# Side chain by side chain: a minibinder for a Marseillevirus HEPN protein

The starting design is a 93-residue minibinder that rests its second and third helices against a HEPN domain-containing protein from an unclassified Marseillevirus.

Target sequence, possibly one domain of the protein: MSEEFLKAAENVQKILDALRHRKENYEKDIPQKEASKMFELSIALNVAKKFLLEHKVKETTFTLMKYNVTAQNINSLVEKEKRPQVSRNYKELSDWLISRNFS

Starting design: SEERRREFEREVNEVIEELVPPRHRNFYRAGVYFLVRLLRASGGFSPEVLEENADIIEEIFRLGFRPLLDEFDESEREAISRLFTLILRYLRQ

Modelled complex:
């Protein structure tokens, strides 16, 4: 159903928003290793969102697996106060993807 | 072509220093290095394949910057475009 895909995409967008709303402001530039990890996760999440809006479940799952998009990896870059919400968004997305791939 | 690589890095840093706020600069460098690594790891796209698929590759590149930019300001939008052009030029060799 199209509504389920929009909700899954919304969960992805909320994770992306948490990456963008970093409160820990580096007065200096972000460390290069963190920047690299953040950029890769951003691409994977945005590509996954695009696949969700196109109703491409297998491609979404493959993208998240290929780029090791996990709650743990995301939360290593997210502000501490946002981590519980990110974990909930990720769990809802993951549970839904598992349901769709095995239905 | 260590000399070509150093010239590429110099050109990338010039664009970034001109157009990108200081606290975002490593993120833009990360994007450049990621895209170069991605396109080389994909079996080394020929110049013809890179040119034929340039629009799609640019879209993917722009998506990586979304965590910093809900809306790009004009200088950062210009930076992304100029960096993409430099990456394609570098890889067409």
């Amino acid at each position: 159903m199209s509504e389920e895909f929009l909700k899954a995409a919304e969960n992805v967008q909320k994770i992306l928003d948490a990456l963008r709303h970093r409160k820990e402001n580096y007065e200096k530039d972000i460390p290069q290793k963190e920047a690299s990890k953040m950029f890769e996760l951003s691409i994977a999440l945005n590509v996954a969102k695009k696949f969700l809006l196109e109703h491409k479940v297998k491609e979404t799952t493959f993208t998240l697996m290929k780029y090791n998009v996990t709650a743990q990896n995301i939360n290593s870059l997210v502000e501490k106060e946002k981590r519980p919400q990110v974990s909930r968004n990720y769990k809802e997305l993951s549970d839904w993807l598992i349901s769709r791939n095995f239905s | 072509s260590e000399e070509r690589r150093r010239e590429f890095e110099r050109e990338v840093n010039e664009v970034i220093e001109e157009l990108v706020p200081p606290r975002h600069r490593n993120f833009y460098r990360a994007g450049v290095y990621f895209l170069v690594r991605l396109l080389r790891a994909s079996g080394g796209f020929s110049p013809e394949v890179l040119e034929e698929n340039a629009d799609i590759i640019e879209e993917i590149f722009r998506l990586g910057f979304r965590p910093l930019l809900d809306e790009f300001d004009e200088s950062e939008r210009e930076a992304i475009s100029r960096l993409f052009t430099l990456i394609l030029r570098y890889l067409r060799q």

On the binder's second helix, Asn26 hydrogen-bonds to a target loop, while Phe27, Ala30 and Phe34 lie along the target helix bearing Phe39. The third helix meets target Phe39, Ser42, Ile43 and Asn46, and binder Asp70 forms a salt bridge with target Arg20.

All structures and binding changes here are computed predictions, not experimental observations. Each trial edits the incumbent, the best design so far, and is compared with it.

## Trial 1

What happens on changing glycine 64 to alanine, in the third helix?

Result: The variant is inferior by the score. Gly64 makes a backbone hydrogen bond to target Ser42. Ala64 instead leans on target Phe39, and its neighbors Leu63 and Pro67 also lose Ser42. The added methyl may hinder a close approach.

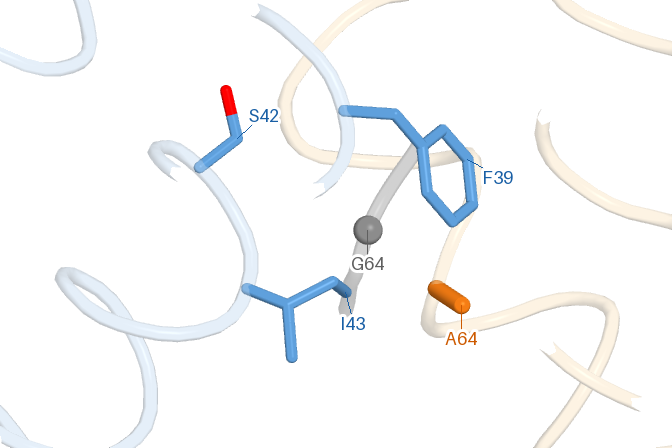
Glycine 64 to alanine near target Phe39, Ser42 and Ile43, with the old residue gray, the new orange and the target blue. The close-ups each come from a single predicted structure, whose polar contacts are dashed; only those that persist from model to model count as bonds in the text.

## Trial 2

How does asparagine 26 to tryptophan fare?

Result: By the score, it is far inferior. Asn26 hydrogen-bonds to target Asp29, Ile30 and Gln32. With tryptophan, no reliable binding arrangement emerges, suggesting that the bulky ring cannot replace a compact amide against this loop.

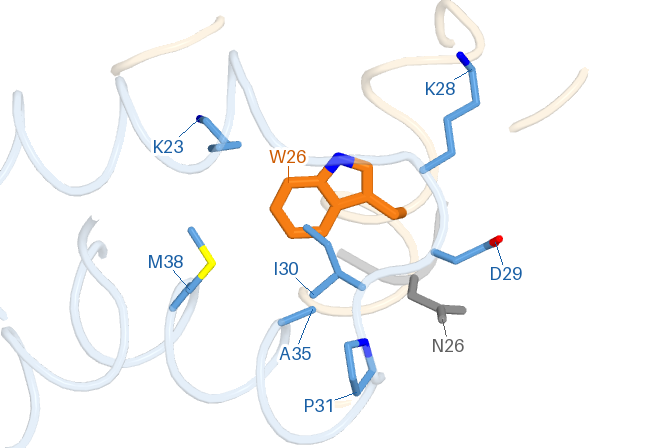
Asparagine 26 to tryptophan, with target residues including Asp29, Ile30 and Pro31.

## Trial 3

What follows from isoleucine 56 to glutamate, in the third helix?

Result: This design is far superior by the score and becomes the incumbent. Neither residue keeps steady contact with the target, so the effect is presumably indirect. Binder His24 gains a hydrogen bond to target Lys23, and binder Pro67 a backbone one to target Arg20, while some contacts with target Met38, Phe39 and Ser42 lapse. The binder may be seated slightly differently.

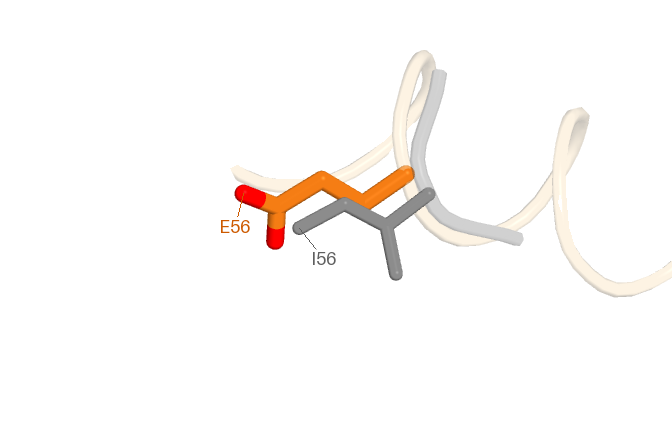
Isoleucine 56 to glutamate, with no target residue near enough to draw.

## Trial 4

With Glu56 in place, what does phenylalanine 65 to alanine do?

Result: The score rates it inferior. Phe65 rests against target Phe39, which alanine hardly reaches. Losing this hydrophobic pairing of rings is the likely cost.

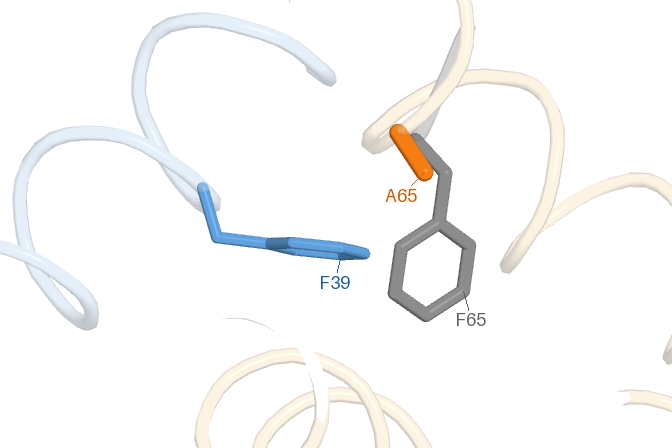
Phenylalanine 65 to alanine beside target Phe39.

## Trial 5

How does alanine 30 to valine compare, in the second helix?

Result: It is far inferior by the score. Ala30 fits against target Ala35 and Ser36, whereas the valine variant cannot be placed with confidence. The helices probably pass too closely for a branched side chain.

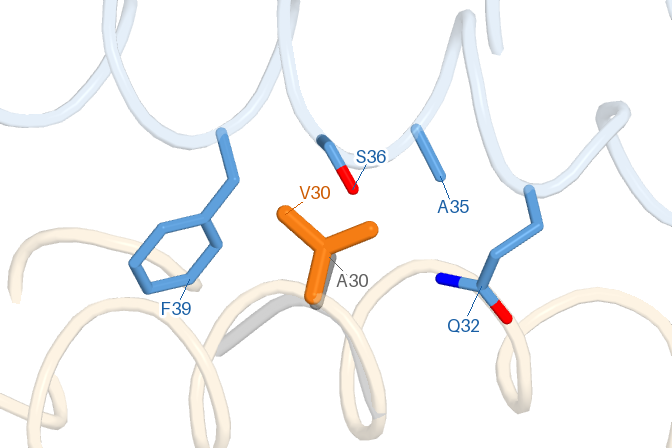
Alanine 30 to valine, laid onto the earlier design's pose, near target Ala35, Ser36 and Phe39.

## Trial 6

What is the effect of asparagine 26 to aspartate?

Result: The edit proves far inferior by the score, and the binder's position becomes uncertain. Aspartate keeps asparagine's size but lacks its side-chain donor, plausibly the partner of target Ile30's backbone. It would also put negative charge beside target Asp29.

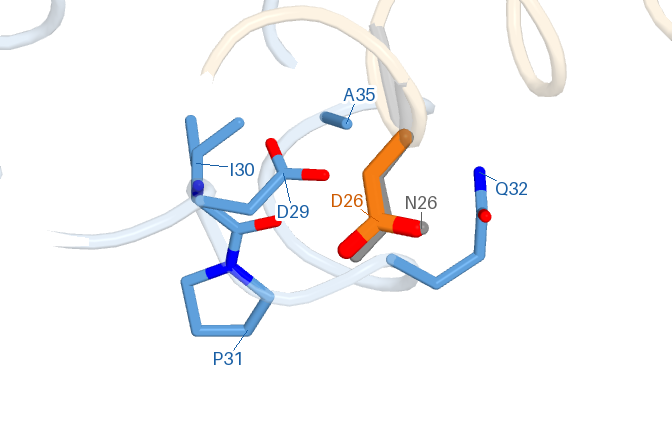
Asparagine 26 to aspartate, laid onto the earlier design's pose, near target Asp29, Ile30 and Gln32.

## Trial 7

What about phenylalanine 65 to threonine?

Result: This variant scores as far inferior, with no dependable model of the complex. Like alanine, threonine lacks a ring to lay against target Phe39. Its polarity and poor helix-forming tendency may add to the cost.

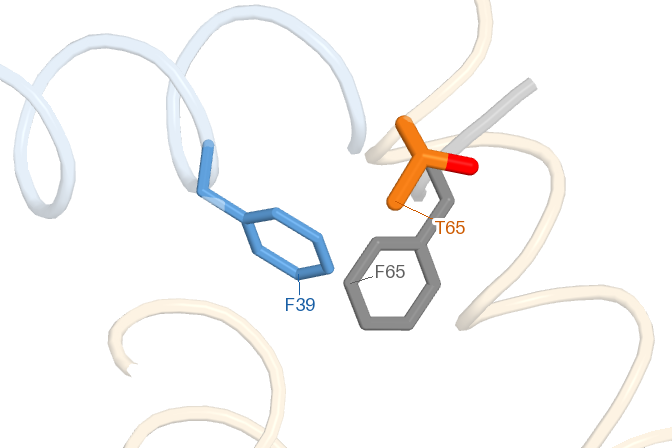
Phenylalanine 65 to threonine beside target Phe39.

## Trial 8

How does phenylalanine 27 to leucine turn out?

Result: Leucine is inferior by the score. Phe27 spans target Lys23 and Phe39, but Leu27 keeps only Phe39. The hydrogen bonds from binder His24 and Pro67 also disappear. A broad ring seems to fill this space better.

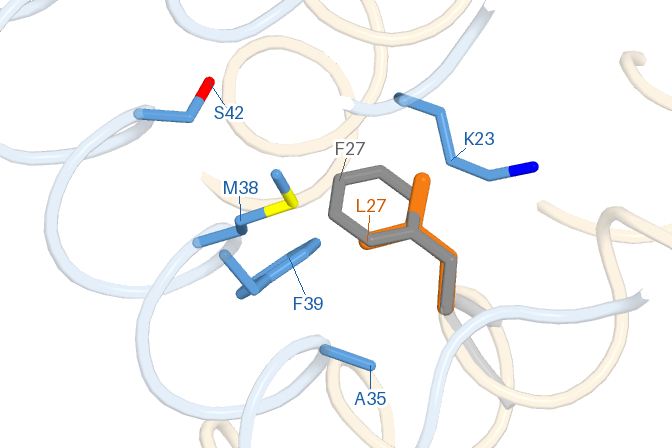
Phenylalanine 27 to leucine, with target Lys23, Met38 and Phe39 nearby.

## Trial 9

What comes of arginine 29 to lysine, in the second helix?

Result: By the score, the variant is inferior. Both side chains are positive and only graze target Gln32, so the contacts leave the difference unexplained.

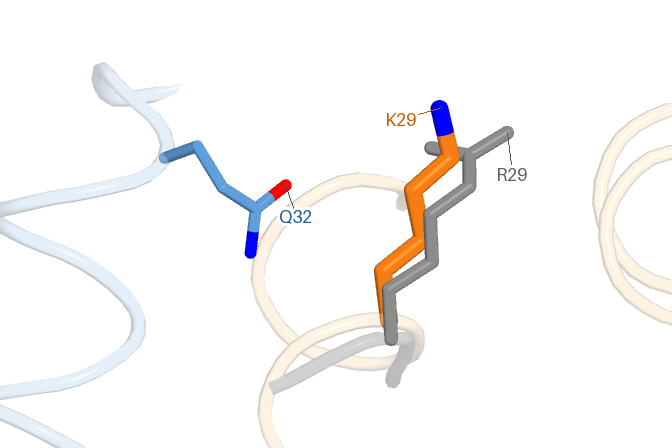
Arginine 29 to lysine near target Gln32.

## Trial 10

What happens with leucine 63 to proline?

Result: The score marks it far inferior. Leu63 merely brushes target Asn46, yet the proline variant has no trustworthy placement. Proline lacks a backbone NH and probably distorts the third helix.

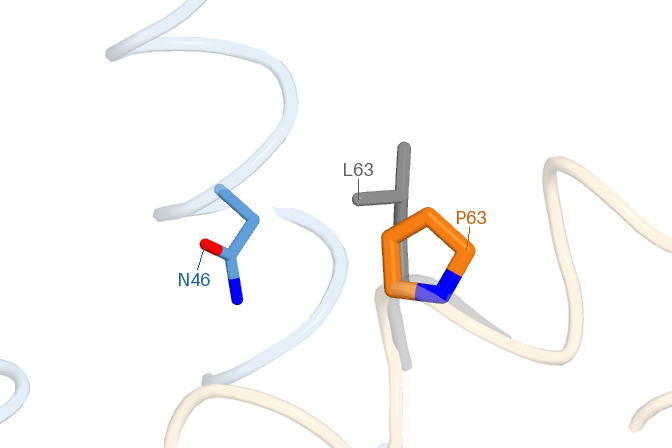
Leucine 63 to proline near target Asn46.

## Trial 11

How does phenylalanine 27 to tryptophan compare?

Result: It is about level by the score, and the incumbent stays. Trp27 retains target Lys23 and Phe39 and adds Ala35 and Met38. The site apparently accommodates a larger aromatic ring without rewarding it.

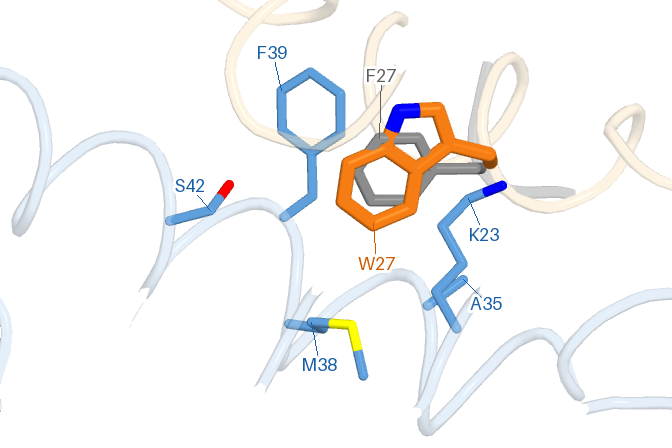
Phenylalanine 27 to tryptophan among target Lys23, Ala35, Met38 and Phe39.

## Trial 12

What does alanine 30 to leucine do?

Result: It comes out far inferior by the score. Alanine's fit against target Ala35 and Ser36 gives way to an unresolved binding position. Leucine forms helices readily, so crowding is the likeliest explanation it shares with valine.

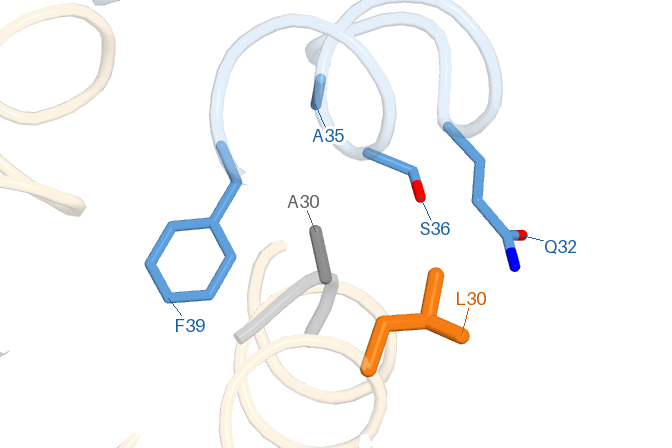
Alanine 30 to leucine near target Ala35, Ser36 and Phe39.

## Trial 13

How does leucine 63 to aspartate fare?

Result: Superior by the score, it becomes the incumbent, carrying Glu56 and Asp63 forward. Leucine's faint touch on target Asn46 is replaced by no steady contact, so no new bond accounts for the gain. A charged group may simply suit a position with little to bury.

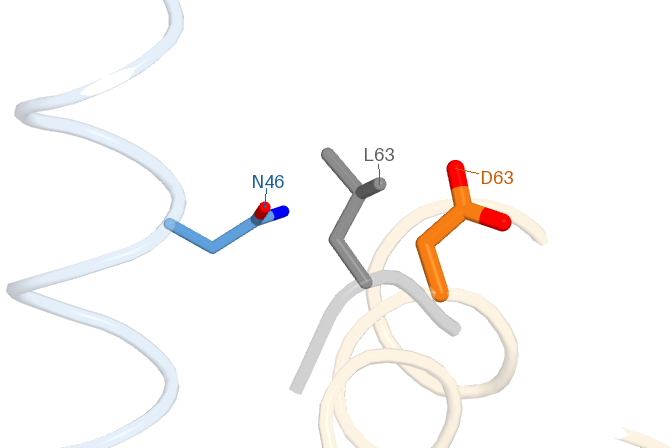
Leucine 63 to aspartate near target Asn46.

## Trial 14

What follows from leucine 69 to phenylalanine, in the loop after the third helix?

Result: The variant is far inferior by the score. Leu69 scarcely meets target Lys23, while Phe69 presses against it. That added contact does not explain the decline, though the ring might disturb the binder's own loop.

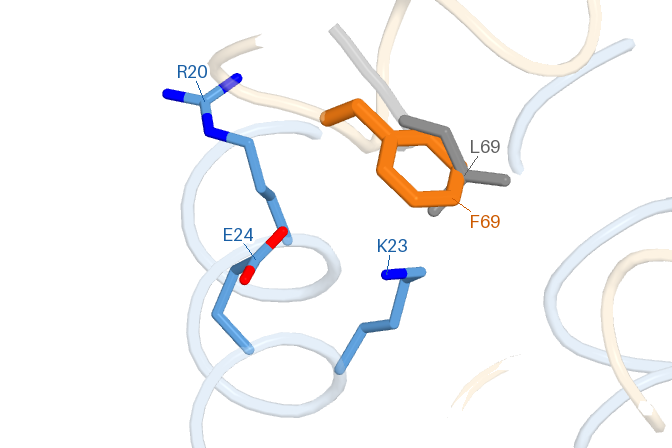
Leucine 69 to phenylalanine near target Arg20, Lys23 and Glu24.

## Trial 15

What is the effect of leucine 68 to phenylalanine?

Result: By the score, this is far inferior. Leu68 nestles among target Leu19, Arg20, Met38 and Ser42. Phe68 trades Ser42 for Lys23, and new hydrogen bonds elsewhere do not compensate. The rigid ring may fit this hollow poorly.

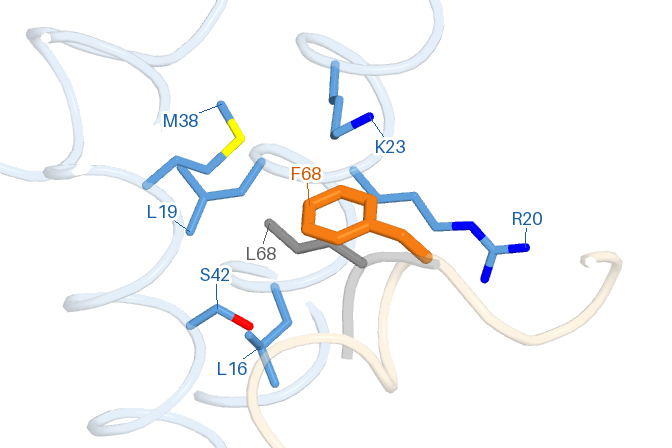
Leucine 68 to phenylalanine among target Leu19, Arg20, Lys23, Met38 and Ser42.

## Trial 16

How does phenylalanine 34 to arginine turn out?

Result: It scores as far inferior, and no convincing complex is predicted. Phe34 covers target Phe39, Glu40, Ile43 and Tyr67. Although arginine could in principle pair with Glu40, this mostly hydrophobic patch appears to need a nonpolar partner.

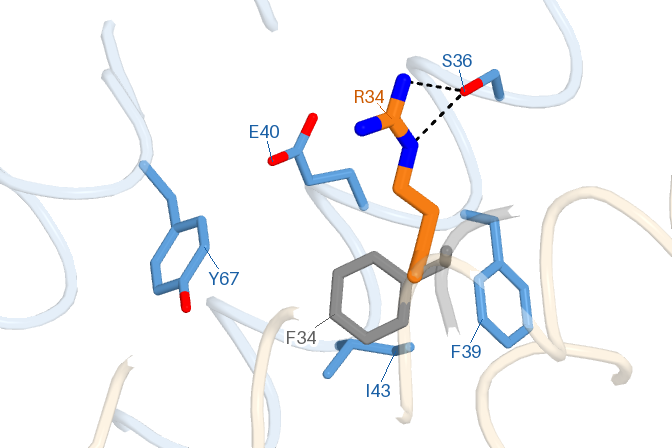
Phenylalanine 34 to arginine near target Phe39, Glu40, Ile43 and Tyr67.

## Trial 17

What comes of asparagine 26 to proline?

Result: Proline is far inferior by the score. It touches target Ile30 and keeps the backbone hydrogen bond to Gln32, but loses those to Asp29 and Ile30. Binder Arg25 also releases target Asp29. Together with tryptophan and aspartate, this suggests the loop needs asparagine's particular size and hydrogen bonding.

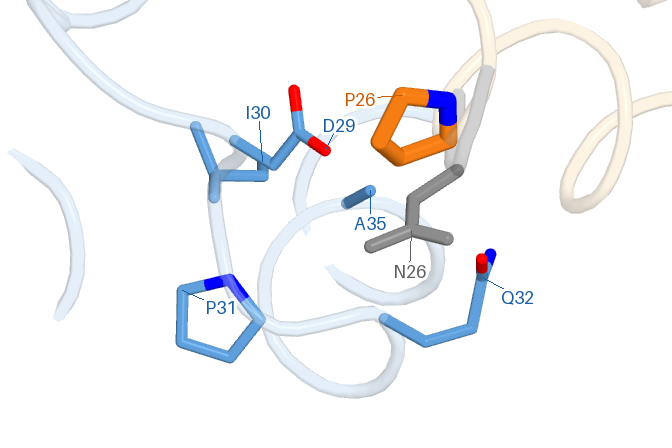
Asparagine 26 to proline near target Asp29, Ile30 and Gln32.

## Trial 18

What does valine 49 to tyrosine do, in the third helix?

Result: The score finds it inferior. Neither residue steadily touches the target, so the contacts offer no explanation.

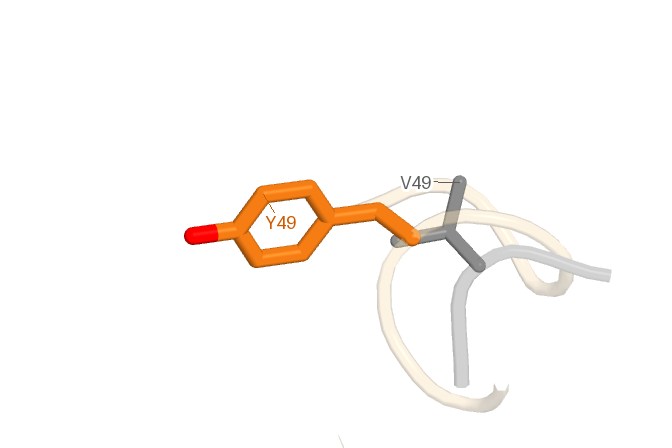
Valine 49 to tyrosine, with no target residue near enough to draw.

## What this target wants

The best design combines isoleucine 56 to glutamate with leucine 63 to aspartate. It is far superior to the start by the score, and its interface is predicted with confidence.

Final design: SEERRREFEREVNEVIEELVPPRHRNFYRAGVYFLVRLLRASGGFSPEVLEENADEIEEIFRDGFRPLLDEFDESEREAISRLFTLILRYLRQ

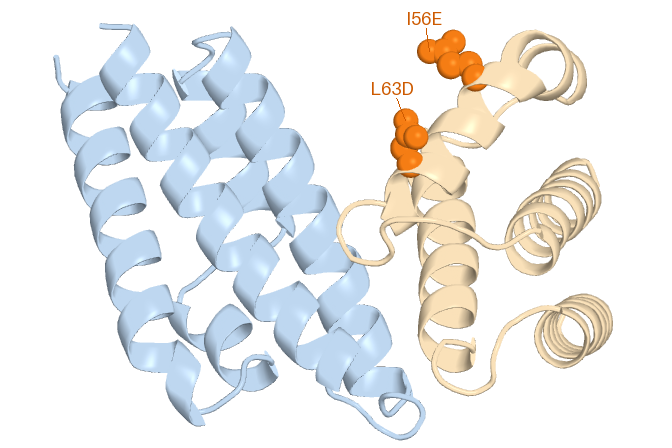
The final complex, with the target pale blue, the binder pale orange and the changed side chains as orange spheres.

The predictions favor an aromatic cluster around target Phe39: phenylalanine at binder positions 34 and 65, and phenylalanine or tryptophan at 27. They also favor Asn26 against the target loop, a small Ala30 opposite target Ala35 and Ser36, and Leu68 in the hollow by target Leu19 and Met38. Binder Arg37 and Asp70 form modelled salt bridges with target Glu40 and Arg20, respectively, though no trial tests them.

Both retained edits swap a hydrophobic side chain for an acidic one with no steady target contact, so positions outside the contact surface deserve attention. The predictions argue against extra bulk at binder positions 30, 49, 64, 68 and 69, proline at 26 or 63, negative charge at 26, lysine at 29, and removing the rings that surround target Phe39.